How does an antibody grip a surface crowded with arginine and lysine? Their charged tips are comfortable in water, and their long, flexible stems are hard to pin down. That was the problem at this site on large ribosomal subunit protein uL22 from Leptospirillum.

The target sequence: MASAIAKNRYIRISPRKVRYVANAIRGKSVLEAMSILEVTTRGATKVVQKTLKSAVSNAIDLKIATPETLHIQEIFVDVGPVAKRIQPRAMGRAYSIKKRTSHLTIIVSN

The starting antibody variable domains: VH: DVQLQESGPGLVKPSQSLSLTCTVTGYSITSDVLWNWIRQFPGNKLEWMGYIDDDGDTYYNPSLKSRISITRDTSKNQFFLQLNSVTTEDTATYYCAIIDGDFNYWGQGTLVTVSA VL: DIVLTQSPTIMSVSPGEKVTLTCSASSSLYYKRLYWYQQKPGSSPKVWIYSASKLASGVPARFSGSGSGTSYSLTISSMEAEDAASYFCLQDDSPPYTFGGGTKLELK

Co-folded model of the target and the binder:
């Protein structure tokens, strides 16, 4: 089995949001995964689509397979750096705010 | 300090809608955590109902999908639960919560009784 | 849906005894996002263990968590009276998020 990989790091979307989309396509054929992503209306969908397209393009460049024969061998999301900030509110109040990032990895194989 | 507090009517008649408010202090609901509703039935069984995220996207338990709505008001730092067409089986203590590893905060809970 | 099964439903334990509570998942938790909550009557659940094995702040060192795949456990090395409570597992590895049915831990 030959495989191709794509990584997308420092995604400014939290890991659980990216994982929700990633989980929906884990283990699917590339064609089925693309169809699922086309109808998915989540904020992380575009970044998962882009990364999947990169993995497929890498597979074509390496002459591993055509998209019709590829499937998602692995897809996982690691936690990236976290930014913590203070959000000012009226009357001298301040609330904490937390912004997370993600690292997405997709491996496709024939 | 982060605090979550549920509020709303404690008694709802069958076939009506249950509506609850979660008021959040000390932390912004625009933070990238999930804002959950959870209920606990008589007999102590817990059920995750759904969440709303920092972008306003919602995810519901499939068992409730046709009846549940979760919304928010970012200017008031509040999020809301609506459960339609209730029956006596919906009698429970309702909690709002953040569940994010060790960053874990629950309200004190509010009992909602569905009774004629 | 990932079903979490906790057994037994009730466990009676003498002070000083070792306690092991189990939580079995119907499918593997890919990221090991398994929580344990302690709940006493009249109170909301309190996070006790997260990520299968990490103790929440303020949890006594006699508690530990372990597990992977479909099998998870919470262990108390020496039962104390204050440990009598209901314990629930929760997974937020994959939606819908699901709780186990709970184990009520009683002091003999």

Residues are numbered sequentially along each chain. Every structure and binding effect here was computed, and none was measured in a lab.

The first design changed heavy-chain Y to L at position 51 and light-chain Y to H at position 31. Y51 had no lasting target contact, while Y31 lay against target R19 and hydrogen-bonded to R26 and the V77 backbone. Computed binding fell sharply. No reliable pose emerged, perhaps because histidine could not span tyrosine's contacts.

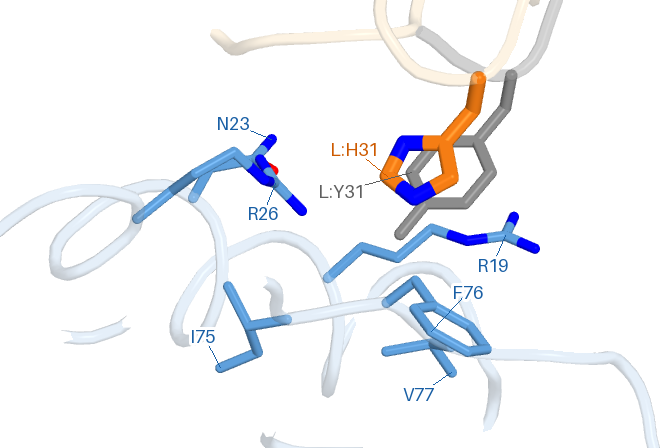
Light-chain Y (gray) to H (orange) at position 31, with target R19, R26 and V77 (blue). In every panel, a dashed line is a polar contact in that particular model; only those that persist from model to model count as bonds in the text.

Next, the heavy chain took S to V at position 28 and L to R at position 34. The serine hydrogen-bonded to target Q87 and the S96 backbone, and the leucine rested on target R16. The pair underperformed in silico. Its placement was uncertain, but a lost hydroxyl or repulsion between arginines could be responsible.

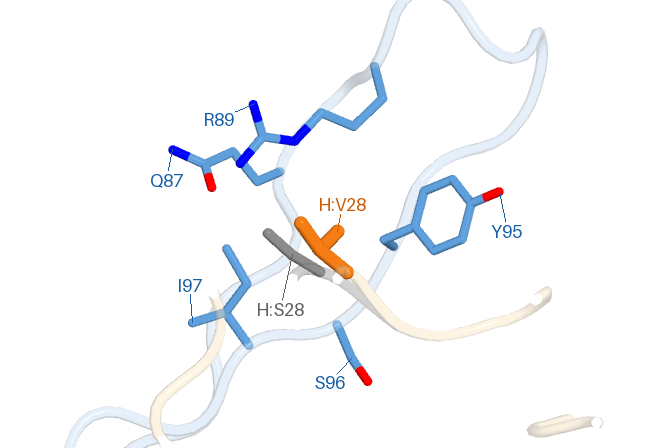
Heavy-chain S to V at position 28, near target Q87 and S96.

Another design substituted D to Y at heavy-chain positions 32 and 53. D32 touched target S14 and K99 and hydrogen-bonded with K98 and R100, while D53 met target K17. It came out far behind in the prediction, without a dependable structure. Bulky neutral rings probably suited this basic patch less than small acids did.

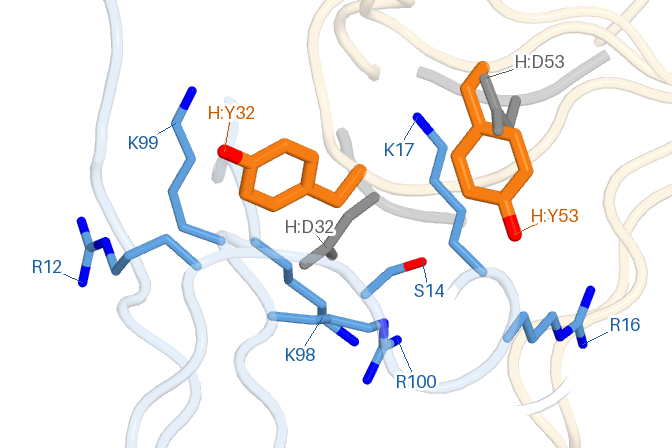
Heavy-chain D to Y at positions 32 and 53, with target K17, K98 and R100.

Heavy-chain Y to F at position 27 came with heavy-chain D to Q at position 57. The tyrosine leaned on target S96 and K98, and the aspartate grazed target R42. Predicted binding held level, so the baseline stayed. F27 kept the same packing, suggesting a dispensable hydroxyl, and Q57 had no steady partner.

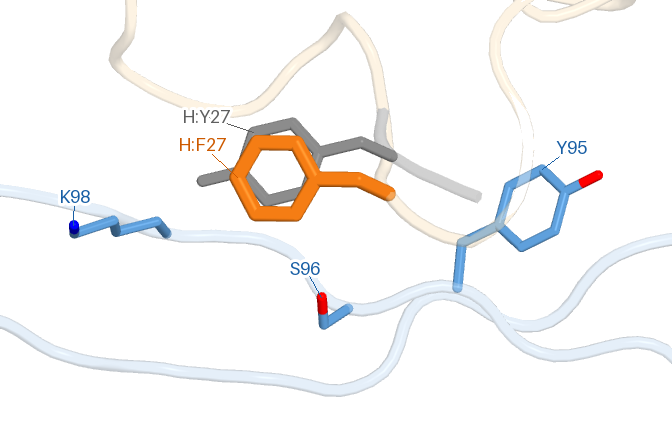
Heavy-chain Y to F at position 27, beside target S96 and K98.

The heavy chain then received S to N at position 31 and D to Y at position 32. S31 touched target I97, and both residues hydrogen-bonded to the target's K98 backbone. This was predicted to destabilize the complex severely. No pose could be trusted, though the recurrence of Y32 cast suspicion on it.

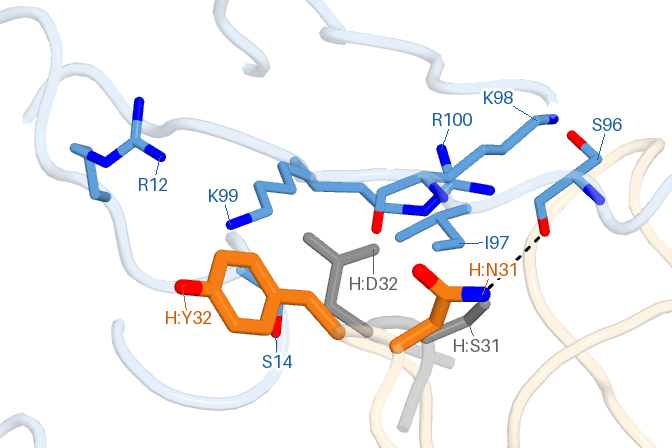
Heavy-chain S to N at position 31 and D to Y at position 32, with target I97 through R100.

Heavy-chain Y to W at position 27 and S to V at position 31 replaced residues lying along target S96 through K98. The prediction was roughly a tie, and neither was kept. W27 only brushed target Y95, V31 retained packing but no hydrogen bond, and heavy-chain S28 lost its backbone pairing. A new hydrogen bond from light-chain D92 to target R16 may have compensated.

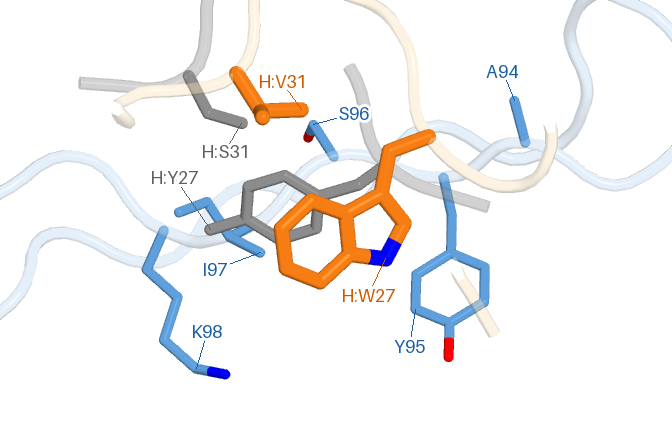
Heavy-chain Y to W at position 27 and S to V at position 31, along target Y95 through K98.

Heavy-chain Y to F at position 59 was paired with light-chain D to P at position 93. Y59 sat against target Y20 and hydrogen-bonded to R42, while D93 skimmed target N23. The pair was expected to hurt badly and gave no convincing pose. Either the missing hydroxyl or proline's constraint on the loop might explain it.

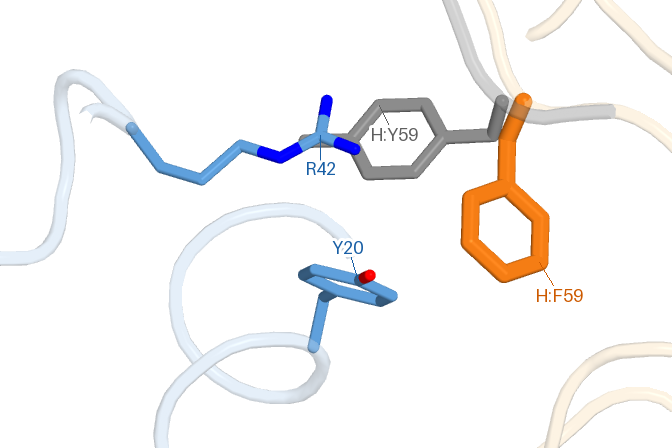
Heavy-chain Y to F at position 59, with target Y20 and R42.

Then came heavy-chain S to G at position 28 and light-chain R to Y at position 33. The serine bonded to target Q87 and S96, and the arginine faced the like charge of target R19. Computed binding went down. With the geometry unresolved, one guess is that a looser heavy-chain loop outweighed any relief from repulsion.

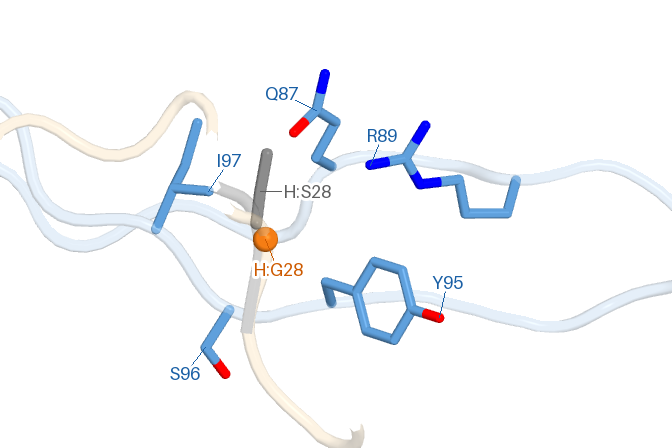
Heavy-chain S to G at position 28, near target Q87 and S96.

The next design combined heavy-chain N to D at position 104 with light-chain S to N at position 94 and P to L at position 95. Only the proline had steadily touched the target, at Y20. This design outperformed in silico and became the baseline. N94 hydrogen-bonded to target N23 and L95 still covered Y20, although heavy-chain D54 lost its salt bridge to target K99. The amide's longer reach plausibly helped, but no substitution was tested alone.

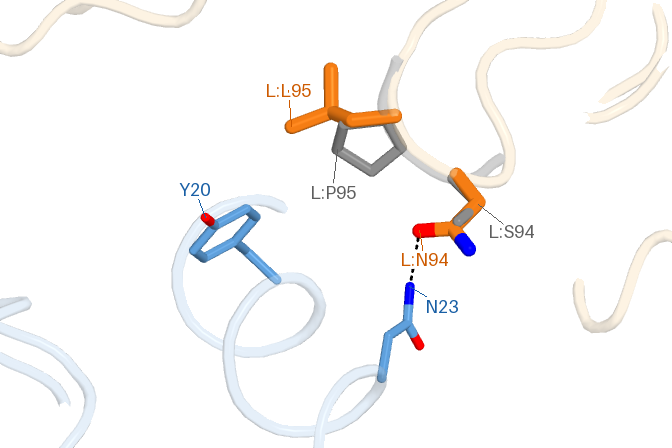
Light-chain S to N at position 94 and P to L at position 95, with target Y20 and N23.

Onto that baseline went heavy-chain L to Y at position 34, plus light-chain Y to S at position 31 and R to L at position 33. L34 touched target R16, Y31 engaged target R19, R26, F76 and V77, and R33 sat near target R16 and R19. Predicted binding dropped steeply, leaving no credible pose. Losing Y31's ring was one likely cause.

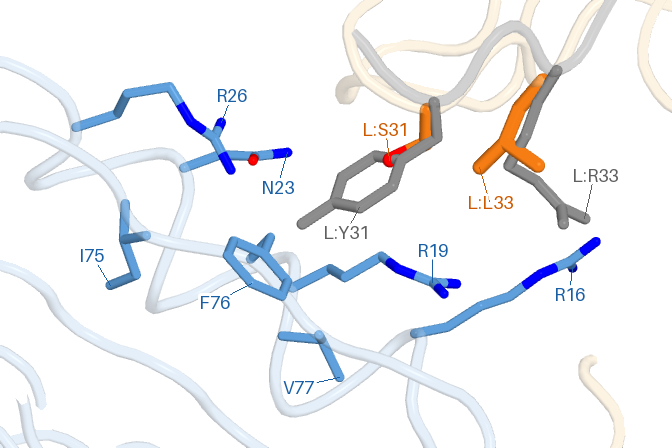
Light-chain Y to S at position 31 and R to L at position 33, among target R16, R19 and F76.

In the light chain, Y to R at position 31 and L to Y at position 95 altered the partners of target R19 and Y20, respectively. The design fell far behind in the prediction. No clear arrangement appeared, but another positive charge beside target R19 and R26 was probably unwelcome.

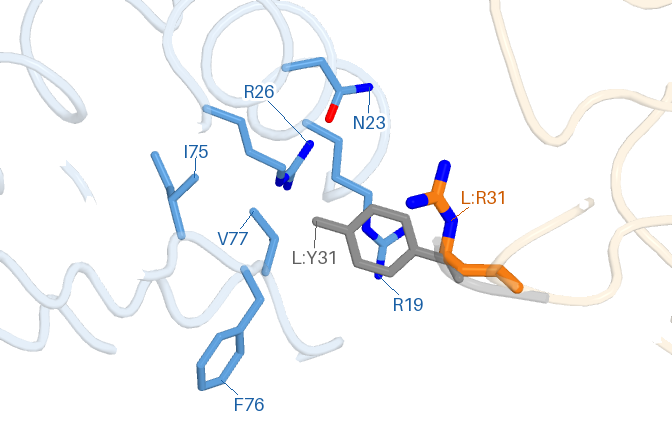
Light-chain Y to R at position 31, near target R19 and R26.

Heavy-chain D to F at position 57 and light-chain Y to S at position 35 replaced residues that just reached target R42 and R16, respectively. Computed binding hardly moved, and the baseline stood. F57 grazed target T41 and R42 while S35 made no regular contact, suggesting both positions were peripheral.

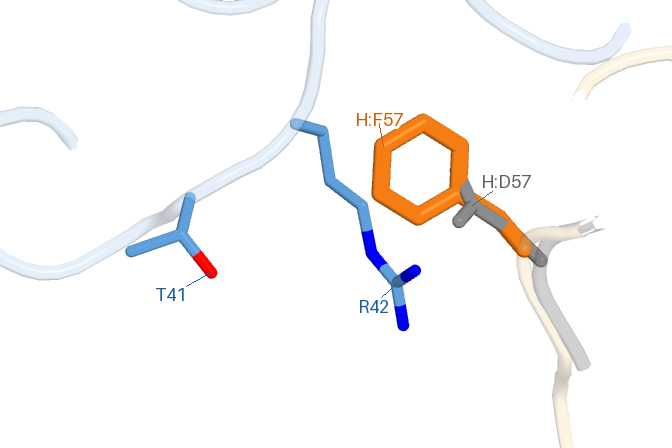
Heavy-chain D to F at position 57, beside target T41 and R42.

Heavy-chain D to G at position 102 accompanied light-chain R to E at position 33. D102 had no steady target partner, and R33 still faced target R16 and R19. The pair was predicted to stabilize the complex and was carried forward. E33 formed a salt bridge with R19, so turning repulsion into attraction was the likeliest reason, though G102 may have acted indirectly. Heavy-chain D32 and D54 gained bridges to target R100 and K99, while hydrogen bonds from heavy-chain Y59 and light-chain Y97 disappeared.

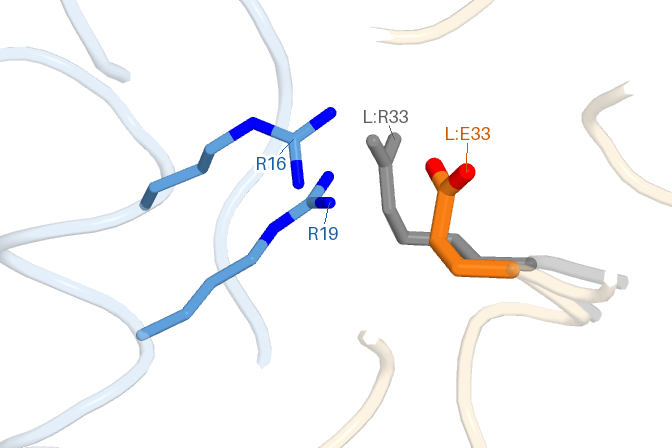
Light-chain R to E at position 33, with target R16 and R19.

The following design made heavy-chain G to S at position 102 and light-chain Y to D at position 31. The glycine lacked stable contacts, whereas the tyrosine still lay against target R19 and F76. It underperformed heavily in silico, with no reliable pose. Even among arginines, an acid apparently could not replace the ring and its hydroxyl.

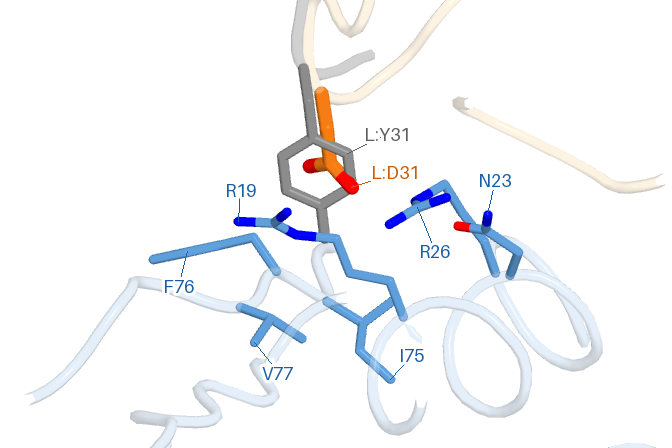
Light-chain Y to D at position 31, among target R19, R26 and F76.

Heavy-chain I to L at position 99 joined light-chain Y to F at position 30 and D to G at position 92. I99 brushed target R16, Y30 rested on target R26 and F76, and D92 formed a salt bridge with R16. Together they were expected to hurt. L99 and F30 preserved their contacts, but R16 lost its bridges to light-chain position 92 and heavy-chain D100. That loss probably mattered, even though D100 gained a bridge to target K98.

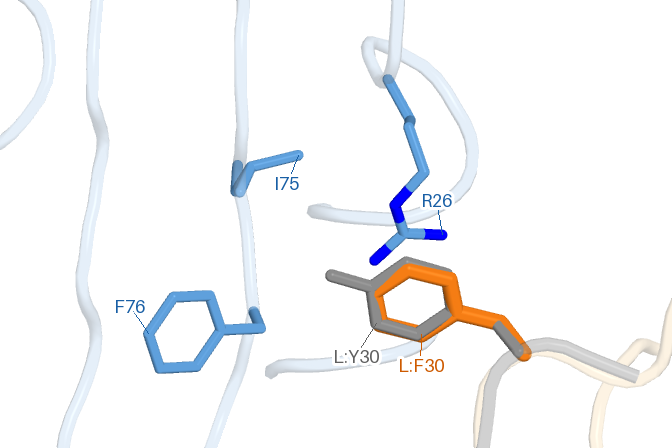
Light-chain Y to F at position 30, beside target R26 and F76.

Heavy-chain L to A at position 34 and light-chain Y to L at position 30 came next. The leucine had contacted target R16, and the tyrosine target R26 and F76. Computed binding went up, making this the baseline. A34 still touched R16, while L30 only skimmed its neighbors. Heavy-chain D32 gained salt bridges to target R16 and K17, and heavy-chain Y51 hydrogen-bonded to R16, as backbone bonds to target K98 and K99 were lost. The smaller alanine may have let R16 settle among polar partners.

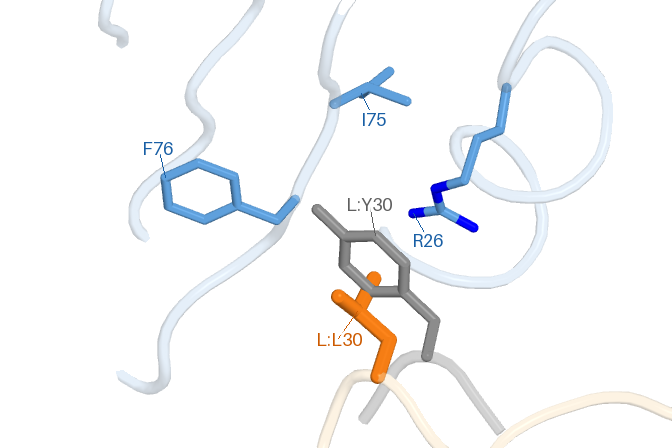
Light-chain Y to L at position 30, with target R26, I75 and F76.

Heavy-chain Y to M at position 27 was tried with light-chain N to V at position 94. Y27 by then had no persistent contact, and N94 hydrogen-bonded to target N23. The prediction was essentially unchanged, and neither was adopted. M27 found no partner and V94 merely grazed N23. The amide's bond was perhaps minor, or offset by a new backbone hydrogen bond from heavy-chain D32 to target R100.

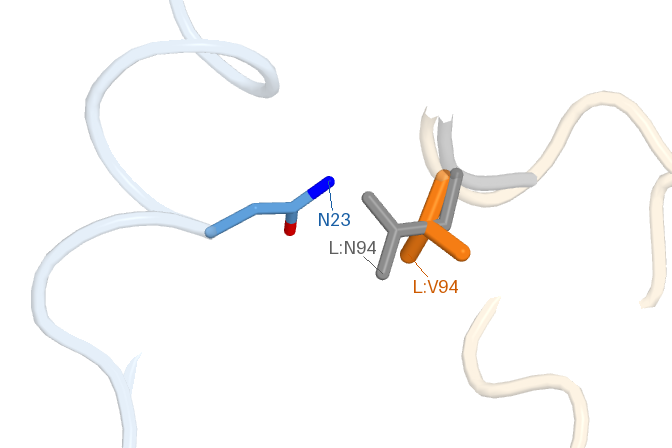
Light-chain N to V at position 94, beside target N23.

The best design came out far ahead of the start in the prediction, with a confidently modelled interface. It carried heavy-chain A34, G102 and D104 and light-chain L30, E33, N94 and L95.

Its sequence: VH: DVQLQESGPGLVKPSQSLSLTCTVTGYSITSDVAWNWIRQFPGNKLEWMGYIDDDGDTYYNPSLKSRISITRDTSKNQFFLQLNSVTTEDTATYYCAIIDGGFDYWGQGTLVTVSA VL: DIVLTQSPTIMSVSPGEKVTLTCSASSSLLYKELYWYQQKPGSSPKVWIYSASKLASGVPARFSGSGSGTSYSLTISSMEAEDAASYFCLQDDNLPYTFGGGTKLELK

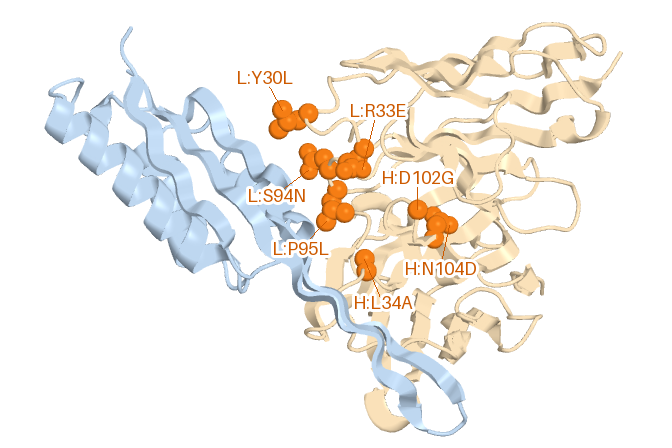
The final complex, with the target pale blue, the antibody pale orange and substituted side chains as orange spheres.

Overall, the predictions favored acids facing the target's positive charges: heavy-chain D32, D54 and D55 around target R16 and K17, heavy-chain D100 at target R100, and light-chain E33 at target R19. They also favored tyrosine at light-chain position 31, whose ring and hydroxyl suited target R19, R26, F76 and V77. Every design that replaced it fared far worse, though always alongside other substitutions. Heavy-chain Y59 and light-chain L95 supplied nonpolar packing around target Y20, and a small residue suited heavy-chain position 34.

Heavy-chain positions 27 and 57 and light-chain position 94 looked tolerant. The predictions argued against placing positive charge near the target's arginines, adding bulk at heavy-chain positions 32 and 34, or trading a well-seated tyrosine for charge alone.